# Reading a nanobody interface, edit by edit

The target was a transposase IS200-like domain-containing protein from the DPANN group.

Target sequence: METKYKHYRNSVGNGLRNVQITTKCRYRMMRKERIATYCKVSIEEACKKHKIEIVILKVLPEHSHLMVDIPRTMSDSKLMQILKGLSAFILFRLCPNLRKRYPKGHFWSDGYFCEGVGVNDFEKVYNYIEKQEEHHGLA

Starting nanobody, numbered sequentially along the chain: EVQLVESGGGLVQPGGSLTLSCAASGFIRSINAMAWYRQAPGKKRELVAFIKADGRANYMDSVKGRFTISRDNAKNSVYLQMNSLRAEDTAVYYCAAFSYREGRRSWGQGTLVTVSS

The two are predicted to dock like this:
Amino acid sequence: METKYKHYRNSVGNGLRNVQITTKCRYRMMRKERIATYCKVSIEEACKKHKIEIVILKVLPEHSHLMVDIPRTMSDSKLMQILKGLSAFILFRLCPNLRKRYPKGHFWSDGYFCEGVGVNDFEKVYNYIEKQEEHHGLA
Amino acid sequence: EVQLVESGGGLVQPGGSLTLSCAASGFIRSINAMAWYRQAPGKKRELVAFIKADGRANYMDSVKGRFTISRDNAKNSVYLQMNSLRAEDTAVYYCAAFSYREGRRSWGQGTLVTVSS
């Protein structure tokens, strides 16, 4: 039956990814709570548009760290295009003044971290991300 | 804020079955995934099973084939069907809801499962 085939695919395929993306030149732009909030919303909206489920999302002053579950047909390179490219596009629409600091539209640096997460490693990776402290100044 | 209430724990003989239930209330729109964890005396709390909003599930290896996690989105509830129970399954079982925007989990109070002759 259809459920049996789904179960076999779920047992073989794991869509969980541990992801980090860093601001251009490691600028601490997300130290500011307002910018960090816009970044969270932009990442969430980009993921929603492409059926990427966010398990946990942390926005730190110079990088974002998240665990996501991607559709079976999505490559890691497509995931990163969405997380970096589409989220930056949405961010500049939500916060147009940010273009003054990023006139070429490159909020995220070229480098990233993206690795698969096995079910047996889920708790270790999740706890690591959960313990990251998001410190954002109001000023 | 999300509140989680577990039920269904109890004493069962080895080889027996139990169904755990967990109902979510409060700010439930922030929840995208739910899970069951367990904690045996003197041990760390560990993930047992995890279920996404679309119904896809993952299990720790030691419970695969014996436990089934399921979800009723209309009732904001998650269930754990536990079959072929062993003494090693004795633990307090906790329901968890994942609030990705807040970067943390919400926890229930726990329900005790004892597998003993």
């Amino acid at each position: 039956m259809e459920t049996k085939y789904k179960h076999y695919r779920n047992s073989v395929g794991n869509g969980l990814r541990n992801v980090q993306i860093t601001t251009k030149c490691r600028y601490r732009m997300m130290r500011k709570e307002r910018i960090a909030t816009y970044c969270k919303v932009s990442i969430e909206e980009a993921c929603k548009k492409h059926k990427i489920e966010i398990v946990i999302l942390k926005v730190l002053p110079e990088h974002s760290h998240l665990m996501v579950d991607i559709p079976r047909t999505m490559s890691d390179s497509k995931l990163m295009q969405i997380l970096k490219g589409l989220s930056a596009f949405i961010l500049f629409r939500l916060c147009p003044n940010l273009r003054k600091r990023y006139p070429k539209g490159h909020f995220w640096s070229d480098g990233y971290f993206c690795e698969g997460v096995g079910v047996n490693d889920f708790e270790k990776v999740y706890n690591y991300i959960e313990k990251q402290e998001e410190h954002h100044g109001l000023a | 804020e999300v509140q989680l209430v577990e039920s269904g724990g109890g004493l069962v003989q080895p080889g027996g079955s139990l169904t755990l239930s967990c109902a979510a209330s409060g700010f439930i729109r922030s929840i995208n995934a739910m899970a069951w964890y367990r904690q045996a005396p003197g041990k760390k709390r560990e993930l047992v099973a995890f279920i996404k909003a679309d119904g896809r599930a993952n299990y720790m290896d030691s419970v695969k084939g014996r436990f089934t996690i399921s979800r009723d989105n209309a009732k904001n509830s998650v269930y754990l069907q536990m079959n072929s129970l062993r003494a090693e399954d004795t633990a307090v079982y906790y329901c968890a809801a994942f609030s990705y925007r807040e970067g943390r989990r919400s926890w229930g109070q726990g329900t005790l499962v004892t597998v003993s002759s």

All structures and binding outcomes here were computed, and none was measured.

## CDR3 and CDR1

The first mutant put G103S on the binder, and predicted binding stayed flat against the starting design, the first incumbent. In CDR3, G103 had only grazed the target's I56, K58 and E130. The mutant could not be placed reliably on the target, so the serine's contacts were unknown. The edit was not kept.

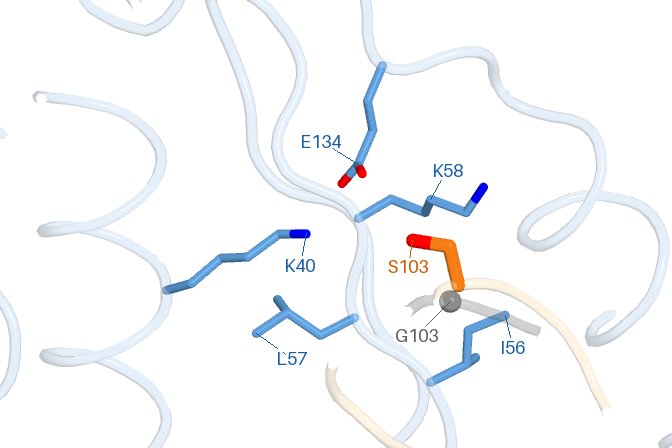
G103S laid onto the incumbent's pose near target K40, I56, L57, K58 and E134, with the old residue gray, the new one orange and the target blue. The close-ups each come from a single predicted structure, whose polar contacts are dashed; the description keeps to bonds found in a majority of the models.

When A33N in CDR1 and R105M in CDR3 went into the binder together, modelled affinity held. A33 had made no consistent contact. R105 had formed salt bridges with the target's E123 and E130, rested against Y126 and hydrogen-bonded to N127. Methionine cannot form salt bridges, and with the pose uncertain, the contacts did not explain this tolerance. The incumbent stayed.

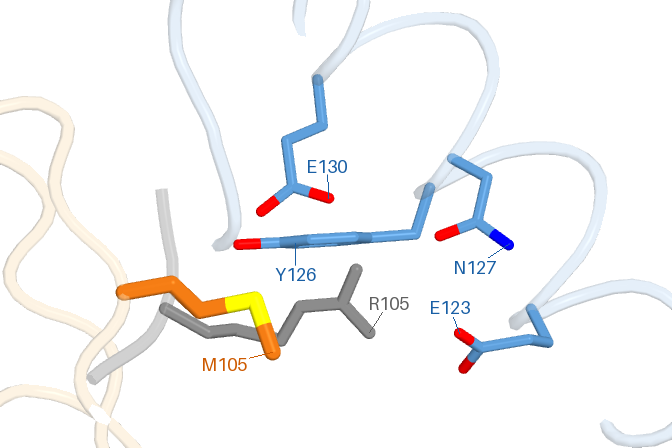
R105M laid onto the incumbent's pose, with target E123, Y126, N127 and E130.

## CDR2 and the acidic strand residues

Swapping in K52R left the nanobody a stronger predicted binder. The CDR2 lysine had lain against the target's E53 and D69 but formed a salt bridge only with D69. Arginine bridged both and added a hydrogen bond to the backbone of target K51. Its broad guanidinium group can engage several acceptors at once, which probably suited this acidic patch. This mutant became the incumbent.

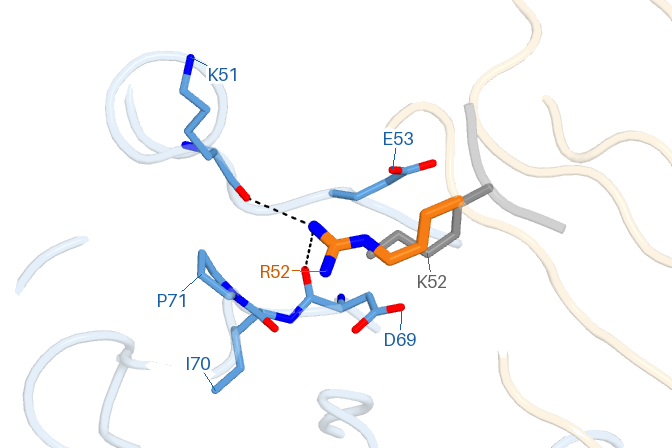
K52R among target K51, E53, D69, I70 and P71.

The computed effect of F50K with R52Y, both in CDR2, was a reduction in binding. F50 had covered the target's hydrophobic L16 and F122, while R52 had paired with the two acids. No dependable pose emerged. A charge on a nonpolar surface or the loss of salt bridges could each have been responsible, and both edits were dropped.

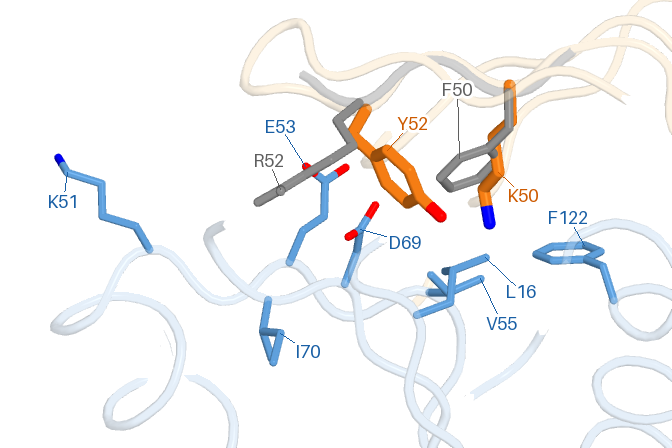
F50K and R52Y laid onto the incumbent's pose, with target residues including L16, E53, D69 and F122.

## CDR3 along the helices and neighbouring strand

R101P on the binder sent predicted binding down. R101 had lain against the target's helical E44 and formed a salt bridge with it, whereas proline hardly reached it. In CDR2, the binder's R52 and A53 also lost contacts with target K51 and E53, although N58 gained one with target V119. The missing charge pair, perhaps with proline's constraint on the loop, was a plausible cause. R101 stayed.

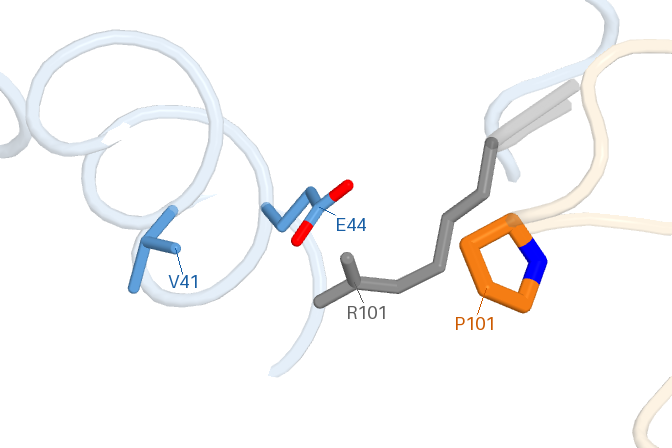
R101P beside target V41 and E44.

When R105F went into the binder, modelled affinity fell sharply. Phenylalanine could reproduce neither the salt bridges to target E123 and E130 nor the hydrogen bond to N127, and the mutant had no trustworthy pose. Since methionine had been tolerated alongside A33N, lost charge seemed an incomplete explanation; the rigid ring may also have fitted poorly. The edit was discarded.

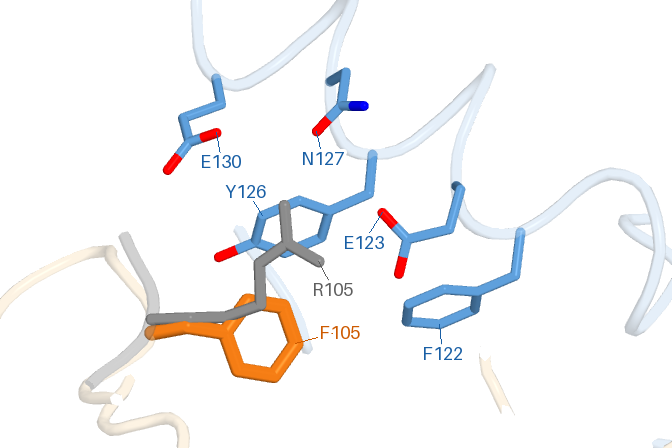
R105F laid onto the incumbent's pose, facing target F122, E123, Y126, N127 and E130.

Swapping in R105M alone left an about equally good predicted binder. The pose changed, and in place of arginine's salt bridges, M105 leaned on target F122 and made a backbone hydrogen bond to E123. A flexible side chain may have allowed this alternative fit, a reminder that similar outcomes can conceal different interfaces. The incumbent kept R105.

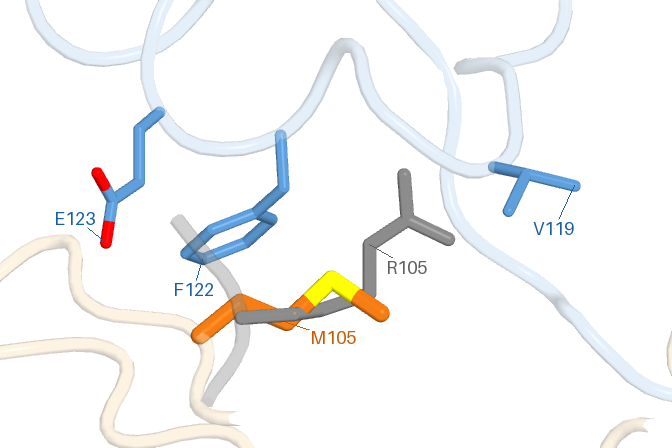
R105M near target V119, F122 and E123, with the incumbent laid onto the new pose.

The predicted effect of F98L with Y100A was a large improvement. F98 had touched the target's V55, F122 and Y126, and leucine retained only Y126. Y100 had touched target E44, I54 and I56; alanine kept I54 and formed a backbone-to-backbone hydrogen bond with L57. The binder's R104 gained contact with target E130, while N32, R52 and A53 lost contacts around target K51 and E53.

Smaller side chains may have let CDR3 settle against the target's strand, though neither edit could be credited alone. Both entered the new incumbent.

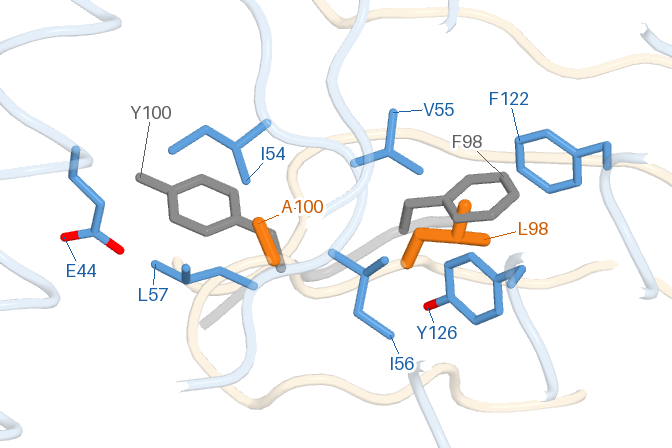
F98L and Y100A with target E44, I54, V55, I56, L57, F122 and Y126.

S99I on the binder left computed binding flat. Serine had merely brushed target V55 and Y126, and isoleucine brushed only Y126, so the added hydrophobic bulk apparently found little to cover. The binder's D61 gained a hydrogen bond to target N120, while R104 lost its contact with target E130. S99 was retained.

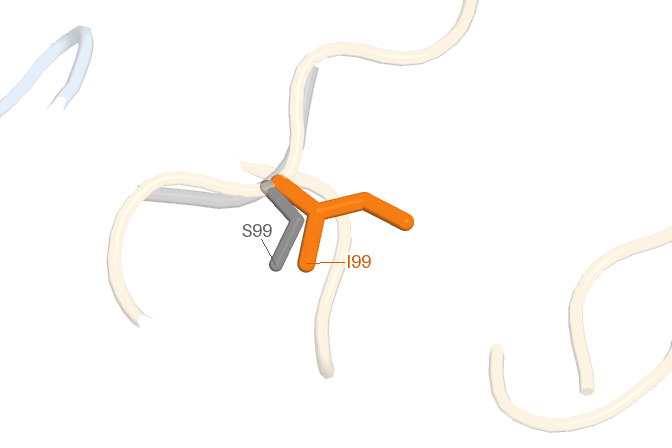
S99I, with no target residue near enough to be drawn.

## Across CDR2

When F50M went into the binder, predicted affinity held. Methionine kept the contact with target F122 but lost L16, and the binder's R56 gained a salt bridge with target D69. Another nonpolar side chain thus seemed adequate here, but the incumbent was unchanged.

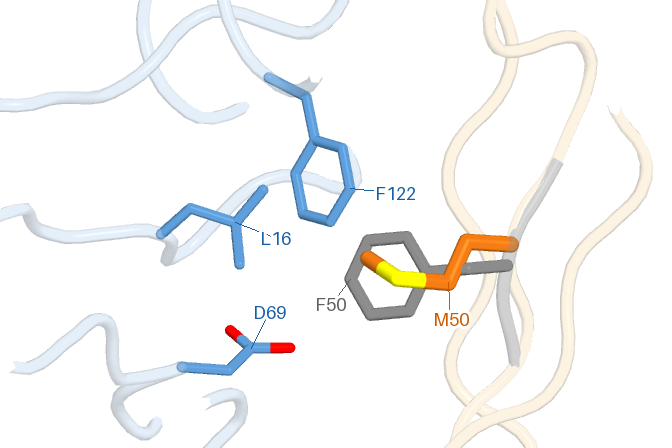
F50M beside target L16, D69 and F122.

Swapping in Y59I left the nanobody a comparable binder in the model. Tyrosine had only skimmed target V119, and isoleucine made no steady contact, as suited a peripheral position. Elsewhere the binder gained polar contacts with target D69, N120 and N127, while R52 lost its salt bridge to target E53. The edit was not carried forward.

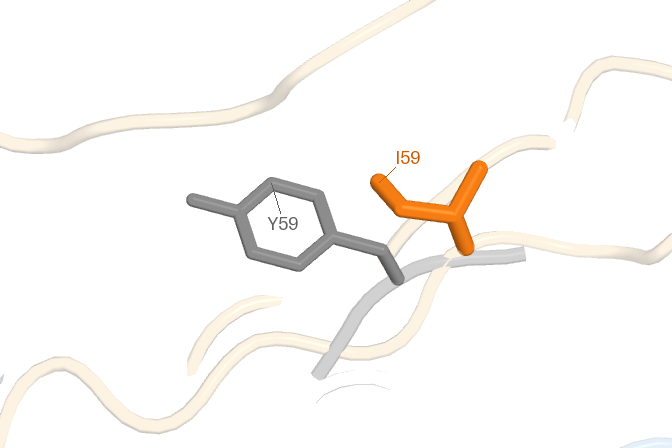
Y59I, with no target residue within drawing distance.

The effect of D54N on predicted binding was an improvement. D54 had held a negative charge close to the target's E53. Asparagine, similar in size but neutral, nestled against E53, made a backbone hydrogen bond to it and hydrogen-bonded to target D69. The binder's A53 gained a backbone hydrogen bond to E53 and R56 a salt bridge to D69, although R52 let go of E53. Relief of repulsion probably helped the loop sit on this acidic surface. This mutant became the incumbent.

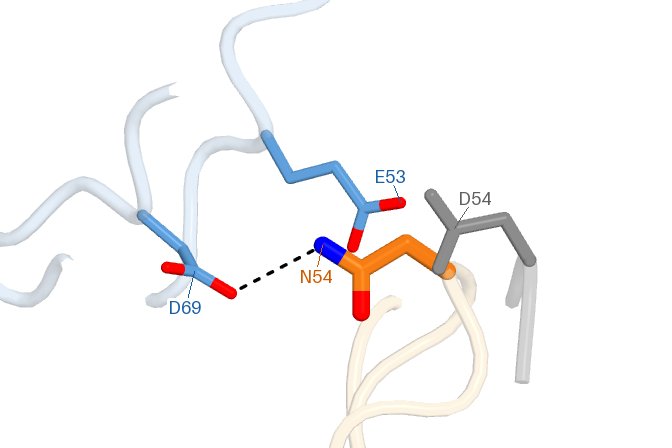
D54N with target E53 and D69.

F50Y on the binder brought modelled binding down. Tyrosine kept target F122 but lost L16, and the binder's A53 and N54 lost their backbone hydrogen bonds to target E53, which R52 now touched. Methionine had also lost L16 without penalty, so the likelier cause was the added hydroxyl unsettling CDR2. F50 stayed.

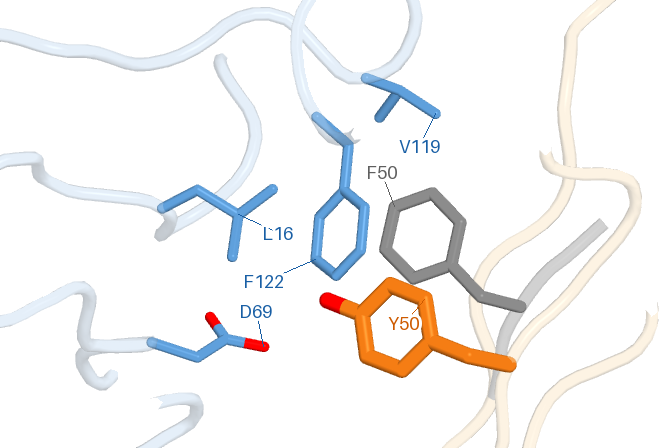
F50Y among target L16, D69, V119 and F122.

## CDR2 and CDR3 on the wider interface

When R56G and L98F went into the binder together, predicted affinity fell steeply. R56 had formed a salt bridge with target D69, hydrogen-bonded to the I70 backbone and lain against R72 despite their like charges. Glycine kept none of this. F98 added target V55 to leucine's contacts with F122 and Y126, while the binder's F50 lost target L16 and N54 lost target E53. A missing CDR2 anchor, renewed bulk in CDR3, or both could have explained the fall. Neither edit was kept.

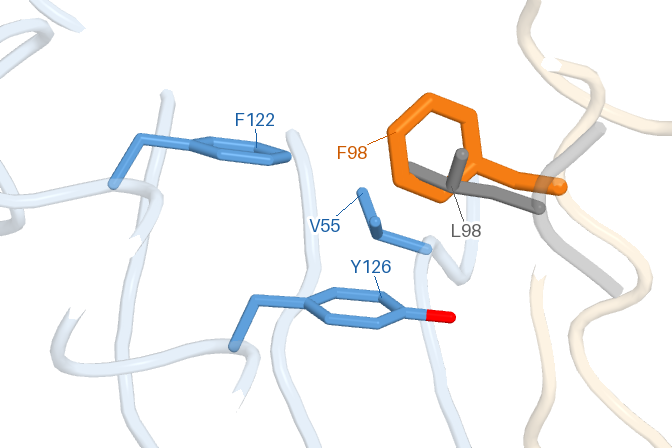
L98F against target V55, F122 and Y126.

Swapping in R56K and R104W left a much weaker predicted binder. Lysine preserved the salt bridge to target D69 but not the contacts with I70 and R72. In CDR3, tryptophan preserved R104's backbone hydrogen bond to target Y126 but no longer lay against E130. The binder's A53 and N54 also lost backbone hydrogen bonds to target E53. Arginine's shape may have mattered at either site, but the edits were not separated. The incumbent stood.

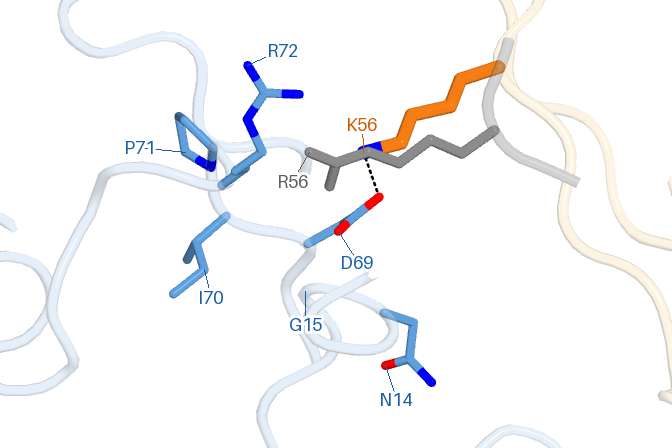
R56K near target N14, G15, D69, I70, P71 and R72.

The computed effect of R105D was a large reduction in binding. R105 had bridged target E123 and E130 and contacted Y126 and N127. The mutant's pose was unreliable, but a short, negative side chain would be expected to replace attraction to those glutamates with repulsion. The edit was dropped.

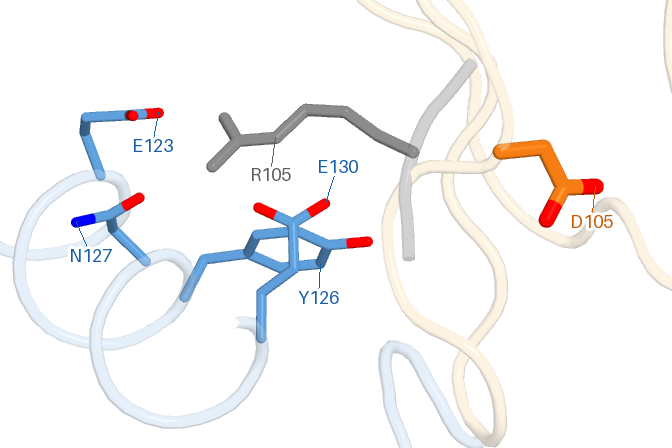
R105D laid onto the incumbent's pose, with target E123, Y126, N127 and E130.

## The whole interface

The best design carried K52R, D54N, F98L and Y100A. It was predicted to bind far better than the start, with a confidently modelled interface.

Final sequence: EVQLVESGGGLVQPGGSLTLSCAASGFIRSINAMAWYRQAPGKKRELVAFIRANGRANYMDSVKGRFTISRDNAKNSVYLQMNSLRAEDTAVYYCAALSAREGRRSWGQGTLVTVSS

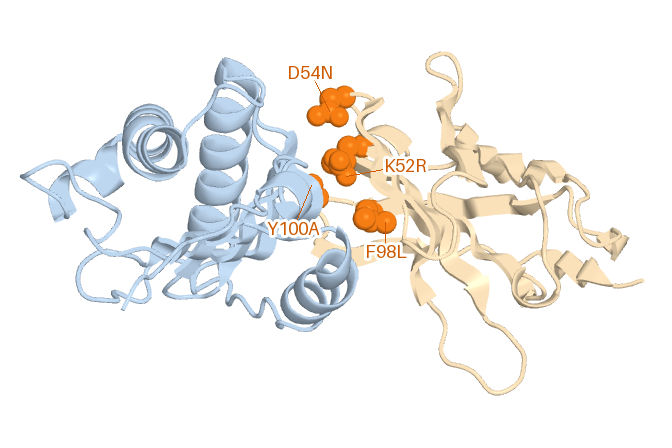
The final complex, with the target pale blue, the binder pale orange and the side chains that differed from the start as orange spheres.

The predictions favored positive or neutral hydrogen-bonding groups opposite the target's acids. In CDR2, that meant arginines at 52 and 56 against target D69, and asparagine at 54 beside target E53. In CDR3, R101 paired with target E44 and R105 with target E123 and E130, supported by the binder's R104 and framework Y37.

For the target's L16, F122 and Y126, they favored nonpolar partners: phenylalanine or methionine at binder position 50 and leucine at 98. That leucine came together with alanine at 100, whose backbone met target L57. The edits at binder positions 59, 99 and 103 offered no predicted gain.

The choices to avoid on the binder were aspartate at 54 or 105, phenylalanine at 105, proline at 101 and tyrosine at 50. The predictions also disfavored the aromatic pair at 98 and 100, and every double edit that removed R52 or R56.